# Interface edits in a minibinder against an ArsR family regulator

The target is a DNA-binding transcriptional ArsR family regulator from Erysipelotrichales.

Target sequence: MQMSFPHIHGHQDDEILDHIANIDDFQIVAKRFDLLSDTTRLKIFWILCHREKCVLELSKMMQITSAAISHHLKALKEAGLILARREKKEVYYQVAESKETKFLHDMIEDLLNIACPGETEQ

Starting binder sequence: GEGEEELSEEEFLSIMLSAYMKLLDNSDDLSEFTAENFEANFEAFLEALSEVAGDDFEKISEAAAKRAFRKFLKQFAEFMEALR

Computed backbone of the complex, before any changes:
């Protein structure tokens, strides 16, 4: 039998540890909802779900300073939601493809579809 | 209604995500966030939404809140299952 730590499947201690792990994962998700409640950072994340961008491009698109963009990108990168890739003298950012970012992106798209009833109803 | 009182897309998203965060942060049992528990969870969600939205709460139709929360429960349950 191949054993991984922690303990053998089926014990009550294993069930308690599974519950605790789920709670920790959940608090990580809750912190990401809080991170994305800032409208500027939310928009940056959404853009990066669709295409790779550098700071200058985002600064132009968002009409804010490069320093402000970099601050938001740092928060997103530290949360593991985006990745940086260096190419020559430029740094490009894109969404980190994961179960978490797919969930967040799908949630944003669902909310956008609900928020825009006027486009179909007007 | 009044067109000037509509929430922008960004405002709606921000408010809804904050309400999800508040609902989740207040919960003791994540397994209860399922479609089968919609009615009980929706009452708690509306309370969280009202607290986060303040005066903007009246700008969010109950139908939009129901559609959003139903999709949230489905997506969240699938996501939590994928984490296990």
């Amino acid at each position: 039998m191949q054993m991984s730590f922690p303990h053998i499947h089926g014990h009550q201690d294993d069930e308690i540890l599974d519950h605790i792990a789920n709670i920790d994962d959940f608090q990580i998700v809750a912190k990401r909802f809080d991170l994305l409640s800032d409208t500027t950072r939310l928009k940056i994340f959404w853009i990066l779900c669709h295409r790779e961008k550098c700071v200058l491009e985002l600064s132009k698109m968002m009409q804010i300073t490069s320093a402000a963009i970099s601050h938001h990108l740092k928060a997103l990168k530290e949360a593991g939601l985006i990745l940086a890739r260096r190419e020559k003298k430029e740094v490009y950012y894109q969404v980190a493809e994961s179960k978490e970012t797919k969930f967040l992106h799908d949630m944003i798209e669902d909310l956008l579809n609900i928020a825009c009833p006027g486009e179909t109803e007007q | 209604g009044e067109g000037e009182e509509e929430l922008s897309e960004e405002e709606f998203l921000s408010i809804m995500l904050s309400a999800y965060m508040k609902l989740l942060d207040n919960s003791d049992d994540l397994s209860e966030f399922t479609a089968e528990n919609f009615e009980a969870n929706f009452e708690a969600f509306l309370e969280a939404l009202s607290e986060v939205a303040g005066d903007d709460f009246e700008k969010i139709s109950e139908a939009a809140a129901k559609r959003a929360f139903r999709k949230f429960l489905k997506q969240f349950a699938e996501f939590m299952e994928a984490l296990r």

All structures and outcomes are computed rather than measured, with each effect obtained by comparing predicted interfaces.

## 1. Leu13Phe and Met80Arg

In the starting binder, the current lead, Leu13 touches target Leu42, Leu111 and Leu112, while Met80 has no consistent partner. Our model estimates that Leu13Phe with Met80Arg greatly diminishes binding. No reliable binding mode emerges. The rigid ring may crowd the target leucines, although the added charge could also be responsible.

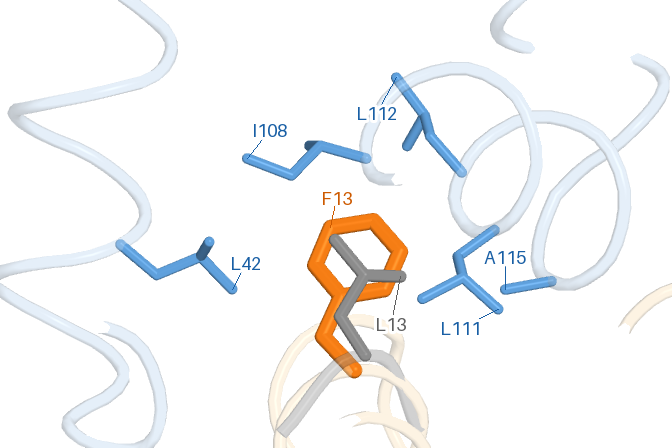
Leu13Phe beside target Leu42, Leu111 and Leu112, with the old side chain gray, the new one orange and target residues blue. Only one of the repeated predictions is pictured each time, with dashes for its possible hydrogen bonds; the text counts only contacts that most of the models share.

## 2. Phe12Ala and Leu17Ala

On binder helix 1, Phe12 contacts target Leu111, Ile114 and Ala115, and Leu17 contacts target Phe33, Leu36, Leu42 and Leu111. In our computational screen, shortening both to alanine is predicted to weaken binding severely. The binder cannot be placed with confidence, probably because too much hydrophobic packing is lost, though the individual contributions are unresolved.

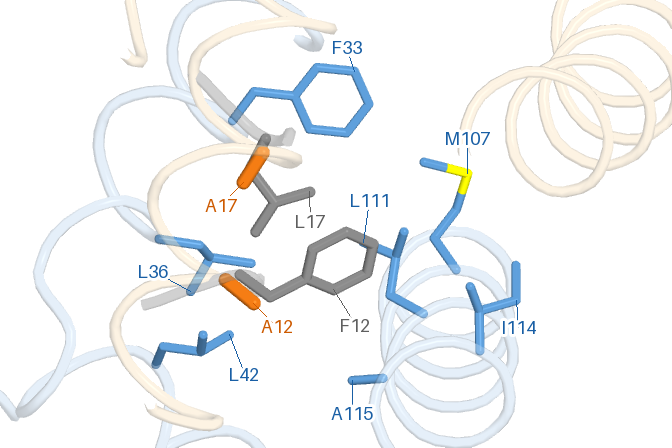
Phe12Ala and Leu17Ala overlaid on the earlier pose, with target Phe33, Leu36, Leu111 and Ile114.

## 3. Tyr20Arg

Tyr20, further along binder helix 1, rests against target Phe33 and Met107. With Tyr20Arg, the design likely ranks far below the current lead in predicted binding. The modelled complex becomes uncertain, suggesting that a charged group is a poor substitute for a ring against these nonpolar partners.

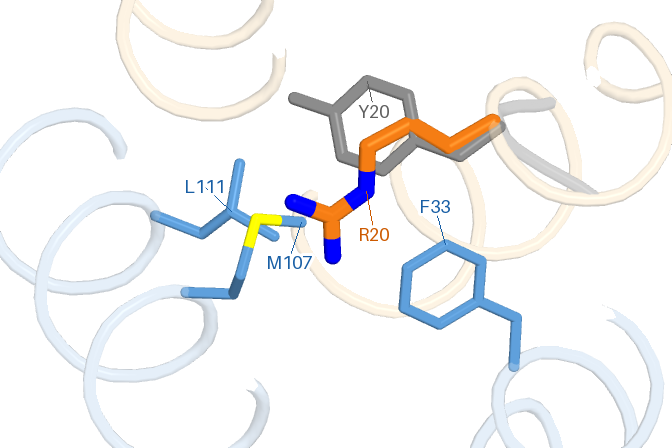
Tyr20Arg overlaid on the earlier pose, with target Phe33, Met107 and Leu111.

## 4. Tyr20Leu

Tyr20Leu replaces the same ring, which meets target Phe33 and Met107, with a smaller aliphatic group. Our model estimates that this diminishes binding. Leucine still touches target Phe33 but loses Met107, so hydrophobicity without tyrosine's reach appears insufficient.

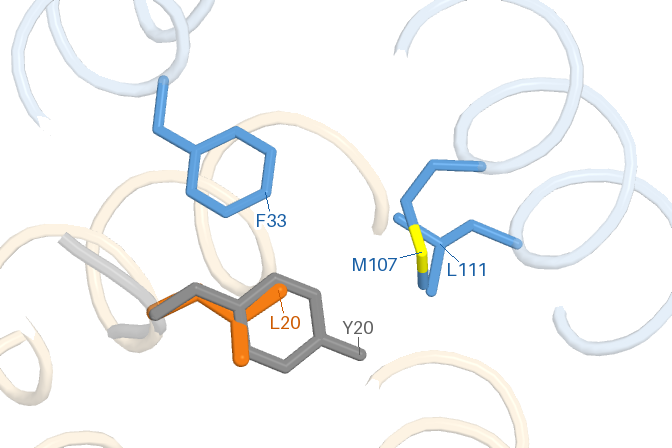
Tyr20Leu beside target Phe33, Met107 and Leu111.

## 5. Glu10Arg and Arg84Ala

Glu10 on binder helix 1 touches target Thr39 and forms a salt bridge with target Lys43; the binder's terminal Arg84 hydrogen-bonds to target Asn22. In our screen, Glu10Arg with Arg84Ala is predicted to weaken binding. Arg10 keeps the threonine contact but brings a positive charge near the lysine, while Ala84 has no lasting contact. Either the charge reversal or the lost hydrogen bond could explain the decline.

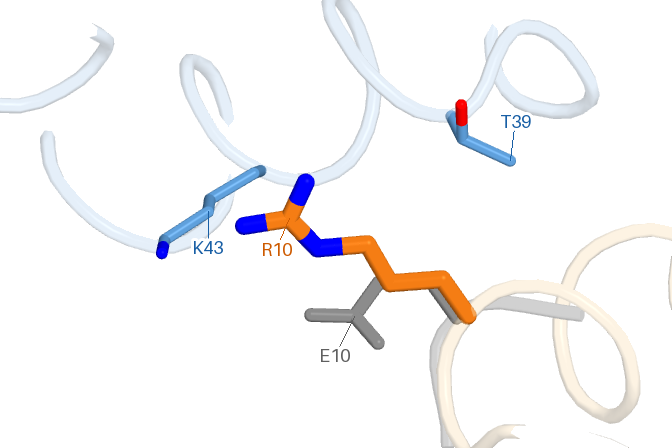
Glu10Arg beside target Thr39 and Lys43.

## 6. Leu24Arg

Leu24 on binder helix 1 lies against target Phe33. With Leu24Arg, the design is expected to rank far below the current lead as a binder. No dependable arrangement is found, plausibly because burying a charge beside this aromatic surface is costly.

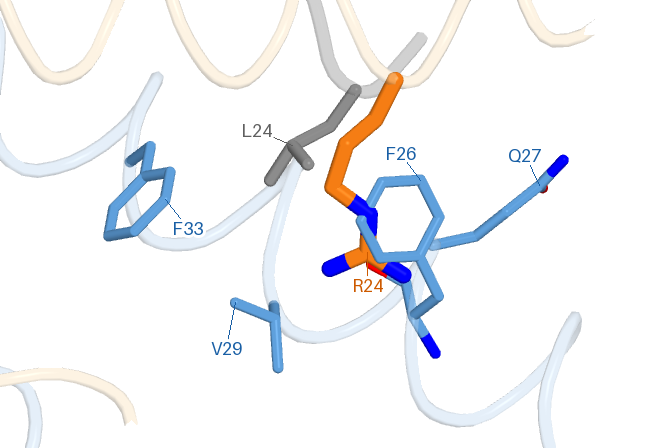
Leu24Arg overlaid on the earlier pose, with target Phe26, Val29 and Phe33.

## 7. Tyr20Trp

Tyr20Trp enlarges the binder ring that contacts target Phe33 and Met107. Our model estimates that the edit sharply diminishes binding. The interface is no longer well defined, perhaps because the indole does not fit. Together with the arginine and leucine designs, this suggests that both shape and chemistry matter here.

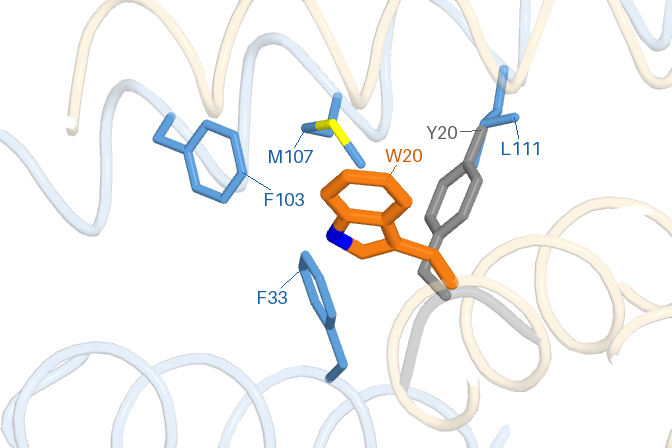
Tyr20Trp overlaid on the earlier pose, with target Phe33, Phe103 and Met107.

## 8. Leu17Glu

Leu17Glu puts an acid where the binder's leucine meets target Phe33, Leu36, Leu42 and Leu111. In our screen, it is predicted to weaken binding greatly. The binder has no convincing placement; a carboxylate here would probably shed its water without gaining a polar partner.

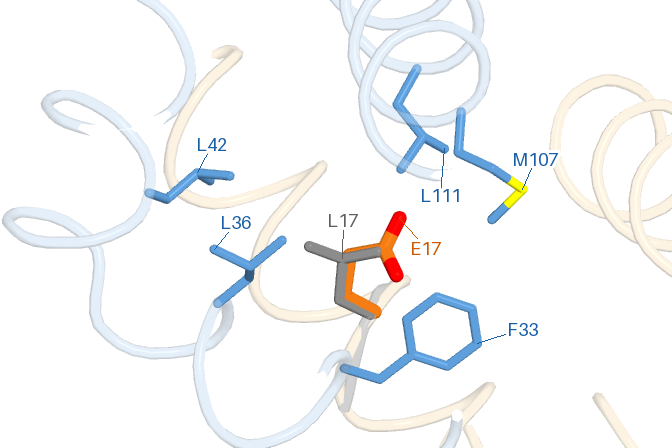
Leu17Glu overlaid on the earlier pose, with target Phe33, Leu36, Leu42 and Leu111.

## 9. Leu13Gln and Leu24Glu

Binder Leu13 touches target Leu42, Leu111 and Leu112, and binder Leu24 touches target Phe33. With Leu13Gln and Leu24Glu, predicted binding falls far below that of the current lead. New contacts cannot be assigned reliably. Both edits present polar groups to nonpolar surface, and either might account for the loss.

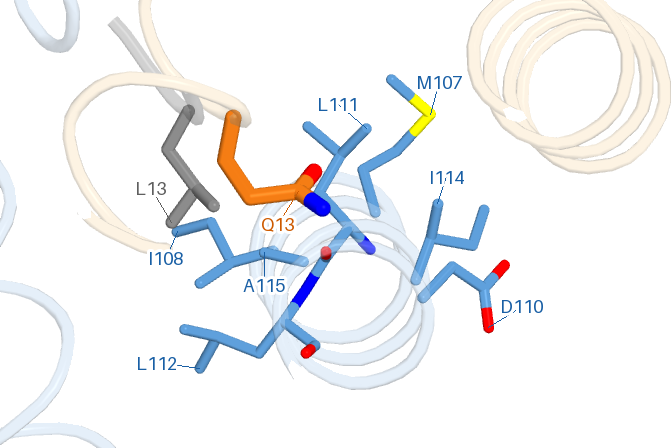
Leu13Gln overlaid on the earlier pose, with target Ile108, Leu111 and Leu112.

## 10. Ala68Arg

Ala68 on binder helix 4 only grazes target Leu111 and Ile114. Our model estimates that Ala68Arg greatly diminishes binding. No trustworthy complex results. The alanine may occupy a tight, nonpolar space that cannot accept a long, charged side chain.

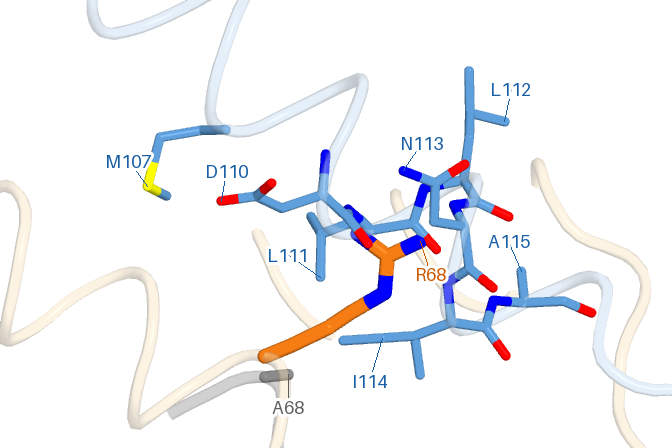
Ala68Arg overlaid on the earlier pose, with target Asp110, Leu111 and Ile114.

## 11. Phe79Gln

Phe79 on binder helix 4 sits among target Val29, Lys99, Glu100 and Phe103. In our screen, Phe79Gln is predicted to weaken binding severely. The binder's position becomes uncertain, probably because an amide cannot replace the ring's broad nonpolar packing.

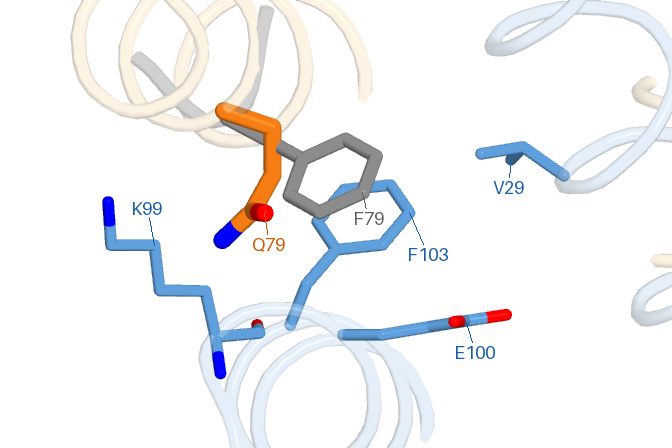
Phe79Gln overlaid on the earlier pose, with target Val29, Lys99, Glu100 and Phe103.

## 12. Met21Arg and Ala68Glu

Met21 on binder helix 1 contacts target Phe33 and Asp34, while binder Ala68 brushes target Leu111 and Ile114. With Met21Arg and Ala68Glu, the design likely ranks far below the current lead, still the starting sequence, in modelled binding. No clear binding mode appears. A larger, charged residue at position 68 is again suspect, but Met21Arg may contribute.

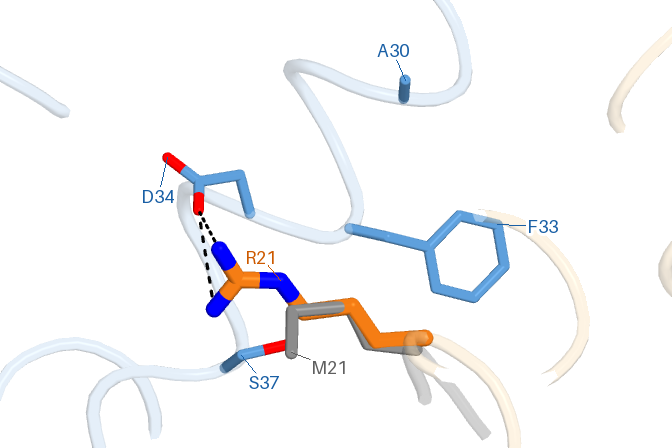
Met21Arg beside target Ala30, Phe33 and Asp34.

## 13. Met21Lys

Met21Lys places an amine at the binder position touching target Phe33 and Asp34. Our model estimates that it greatly boosts binding, and this design becomes the current lead.

Lys21 lies against target Ala30 and Asp34. Elsewhere, binder Leu24 and Phe76 gain contact with target Val29, and binder Met80 with target Asp25. Lysine may complement the nearby aspartate while its methylene groups preserve packing, although no salt bridge is assigned. The added contacts suggest that the binder also settles more closely against this target helix.

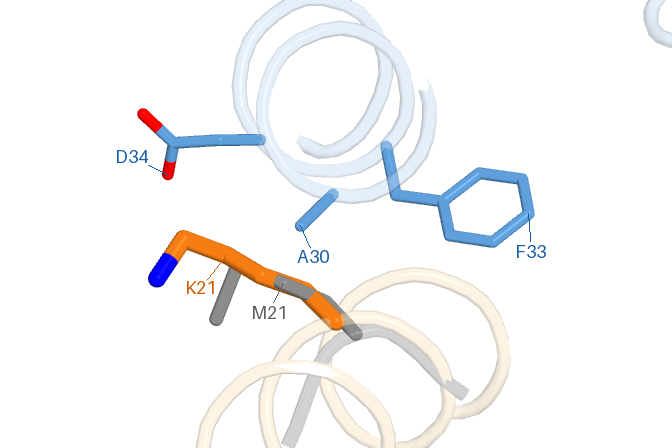
Met21Lys beside target Ala30, Phe33 and Asp34.

## 14. Leu24Ala and Met80Trp

In the current lead, Leu24 contacts target Phe26, Val29, Ala30 and Phe33, and Met80 on binder helix 4 contacts target Asp25 and Phe26. In our screen, Leu24Ala with Met80Trp is predicted to weaken binding, and neither edit is kept.

Ala24 only skims target Phe26 and Phe33, and Trp80 retains just target Asp25. Binder Leu17 trades target Phe33 for Met107, binder Lys21 trades target Ala30 for Phe33, and binder Phe76 loses target Phe26. Poorer coverage of that last ring may explain the decline, with either edit potentially responsible.

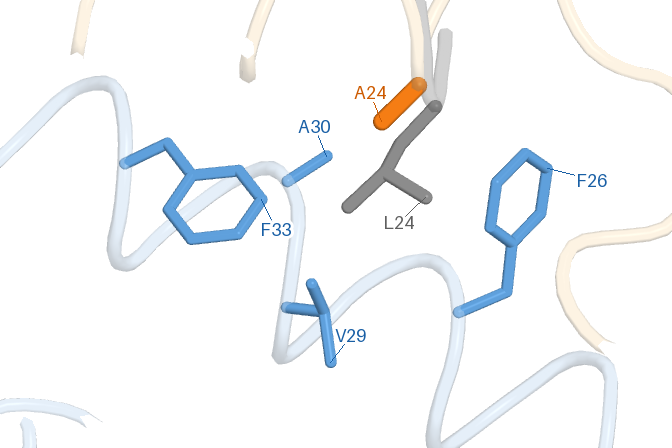
Leu24Ala beside target Phe26, Val29, Ala30 and Phe33.

## 15. Glu9Pro and Leu13Ala

Early in binder helix 1, Glu9 touches target Cys116, and Leu13 touches target Leu42, Leu111 and Leu112. With Glu9Pro and Leu13Ala, the design likely ranks above the current lead in predicted binding, and both edits are carried forward with Met21Lys.

Pro9 lightly meets target Leu112, Ala115 and Cys116, while Ala13 keeps only target Leu111. Binder Lys71 gains target Ile114, and binder Ala82 loses its packing against target Lys99. These contacts do not readily explain the gain. Proline may suit the start of the helix, or alanine may ease crowding, but neither edit is tested alone.

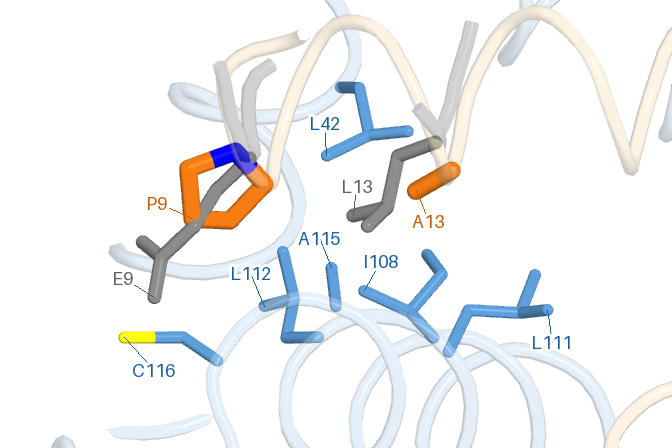
Glu9Pro and Leu13Ala beside target Leu42, Leu111, Leu112 and Cys116.

## 16. Leu30Phe

Leu30, in a binder loop, contacts target Asn22 and Phe26. Our model estimates that Leu30Phe leaves binding essentially unchanged, so the current lead stands. The ring keeps target Phe26 and exchanges Asn22 for Ile23, apparently an even trade.

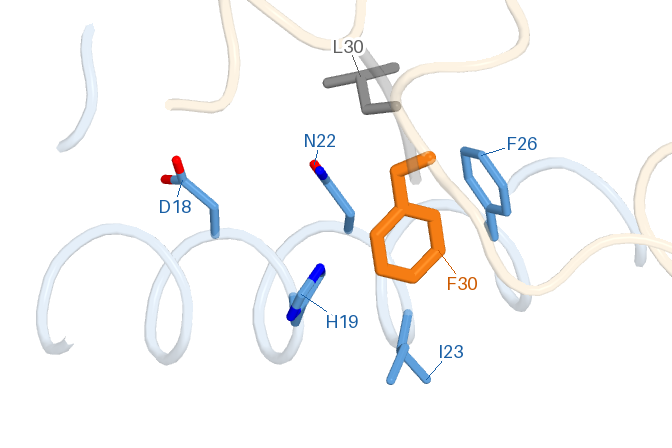
Leu30Phe beside target Asn22, Ile23 and Phe26.

## Final design and target preferences

The best design carries Glu9Pro, Leu13Ala and Met21Lys. Its interface is modelled with confidence, and it is predicted to bind far better than the starting binder.

Final binder sequence: GEGEEELSPEEFASIMLSAYKKLLDNSDDLSEFTAENFEANFEAFLEALSEVAGDDFEKISEAAAKRAFRKFLKQFAEFMEALR

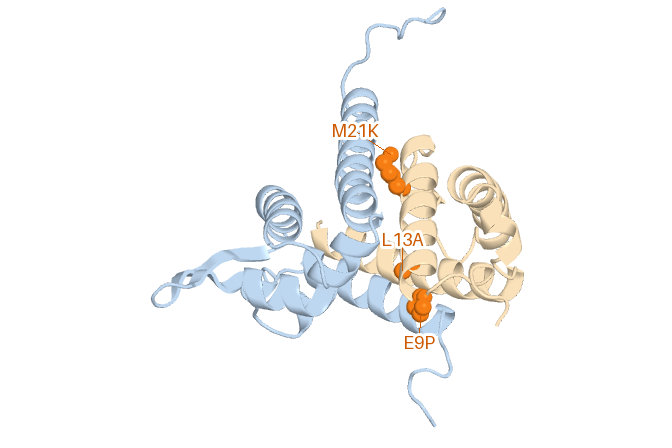
The final complex, with the target pale blue, the binder pale orange and the side chains changed by Glu9Pro, Leu13Ala and Met21Lys as orange spheres.

The predictions favor a hydrophobic face on binder helices 1 and 4 that covers target Phe26, Val29, Phe33, Phe103, Met107 and Leu111. Single edits support keeping leucine at binder positions 17 and 24, tyrosine at 20 and phenylalanine at 79. Binder Phe12, Phe72 and Phe76 extend this face, though none is edited alone. Beside it, the predictions favor lysine at 21 near target Asp34 and, less certainly, glutamate at 10 near target Lys43. Alanine suits binder position 68, Pro9 and Ala13 are favored as a pair, and position 30 accepts leucine or phenylalanine. The predictions argue against arginine at 20, 24 or 68, glutamate at 17, glutamine at 79, and exchanging Tyr20 for either the smaller leucine or the bulkier tryptophan.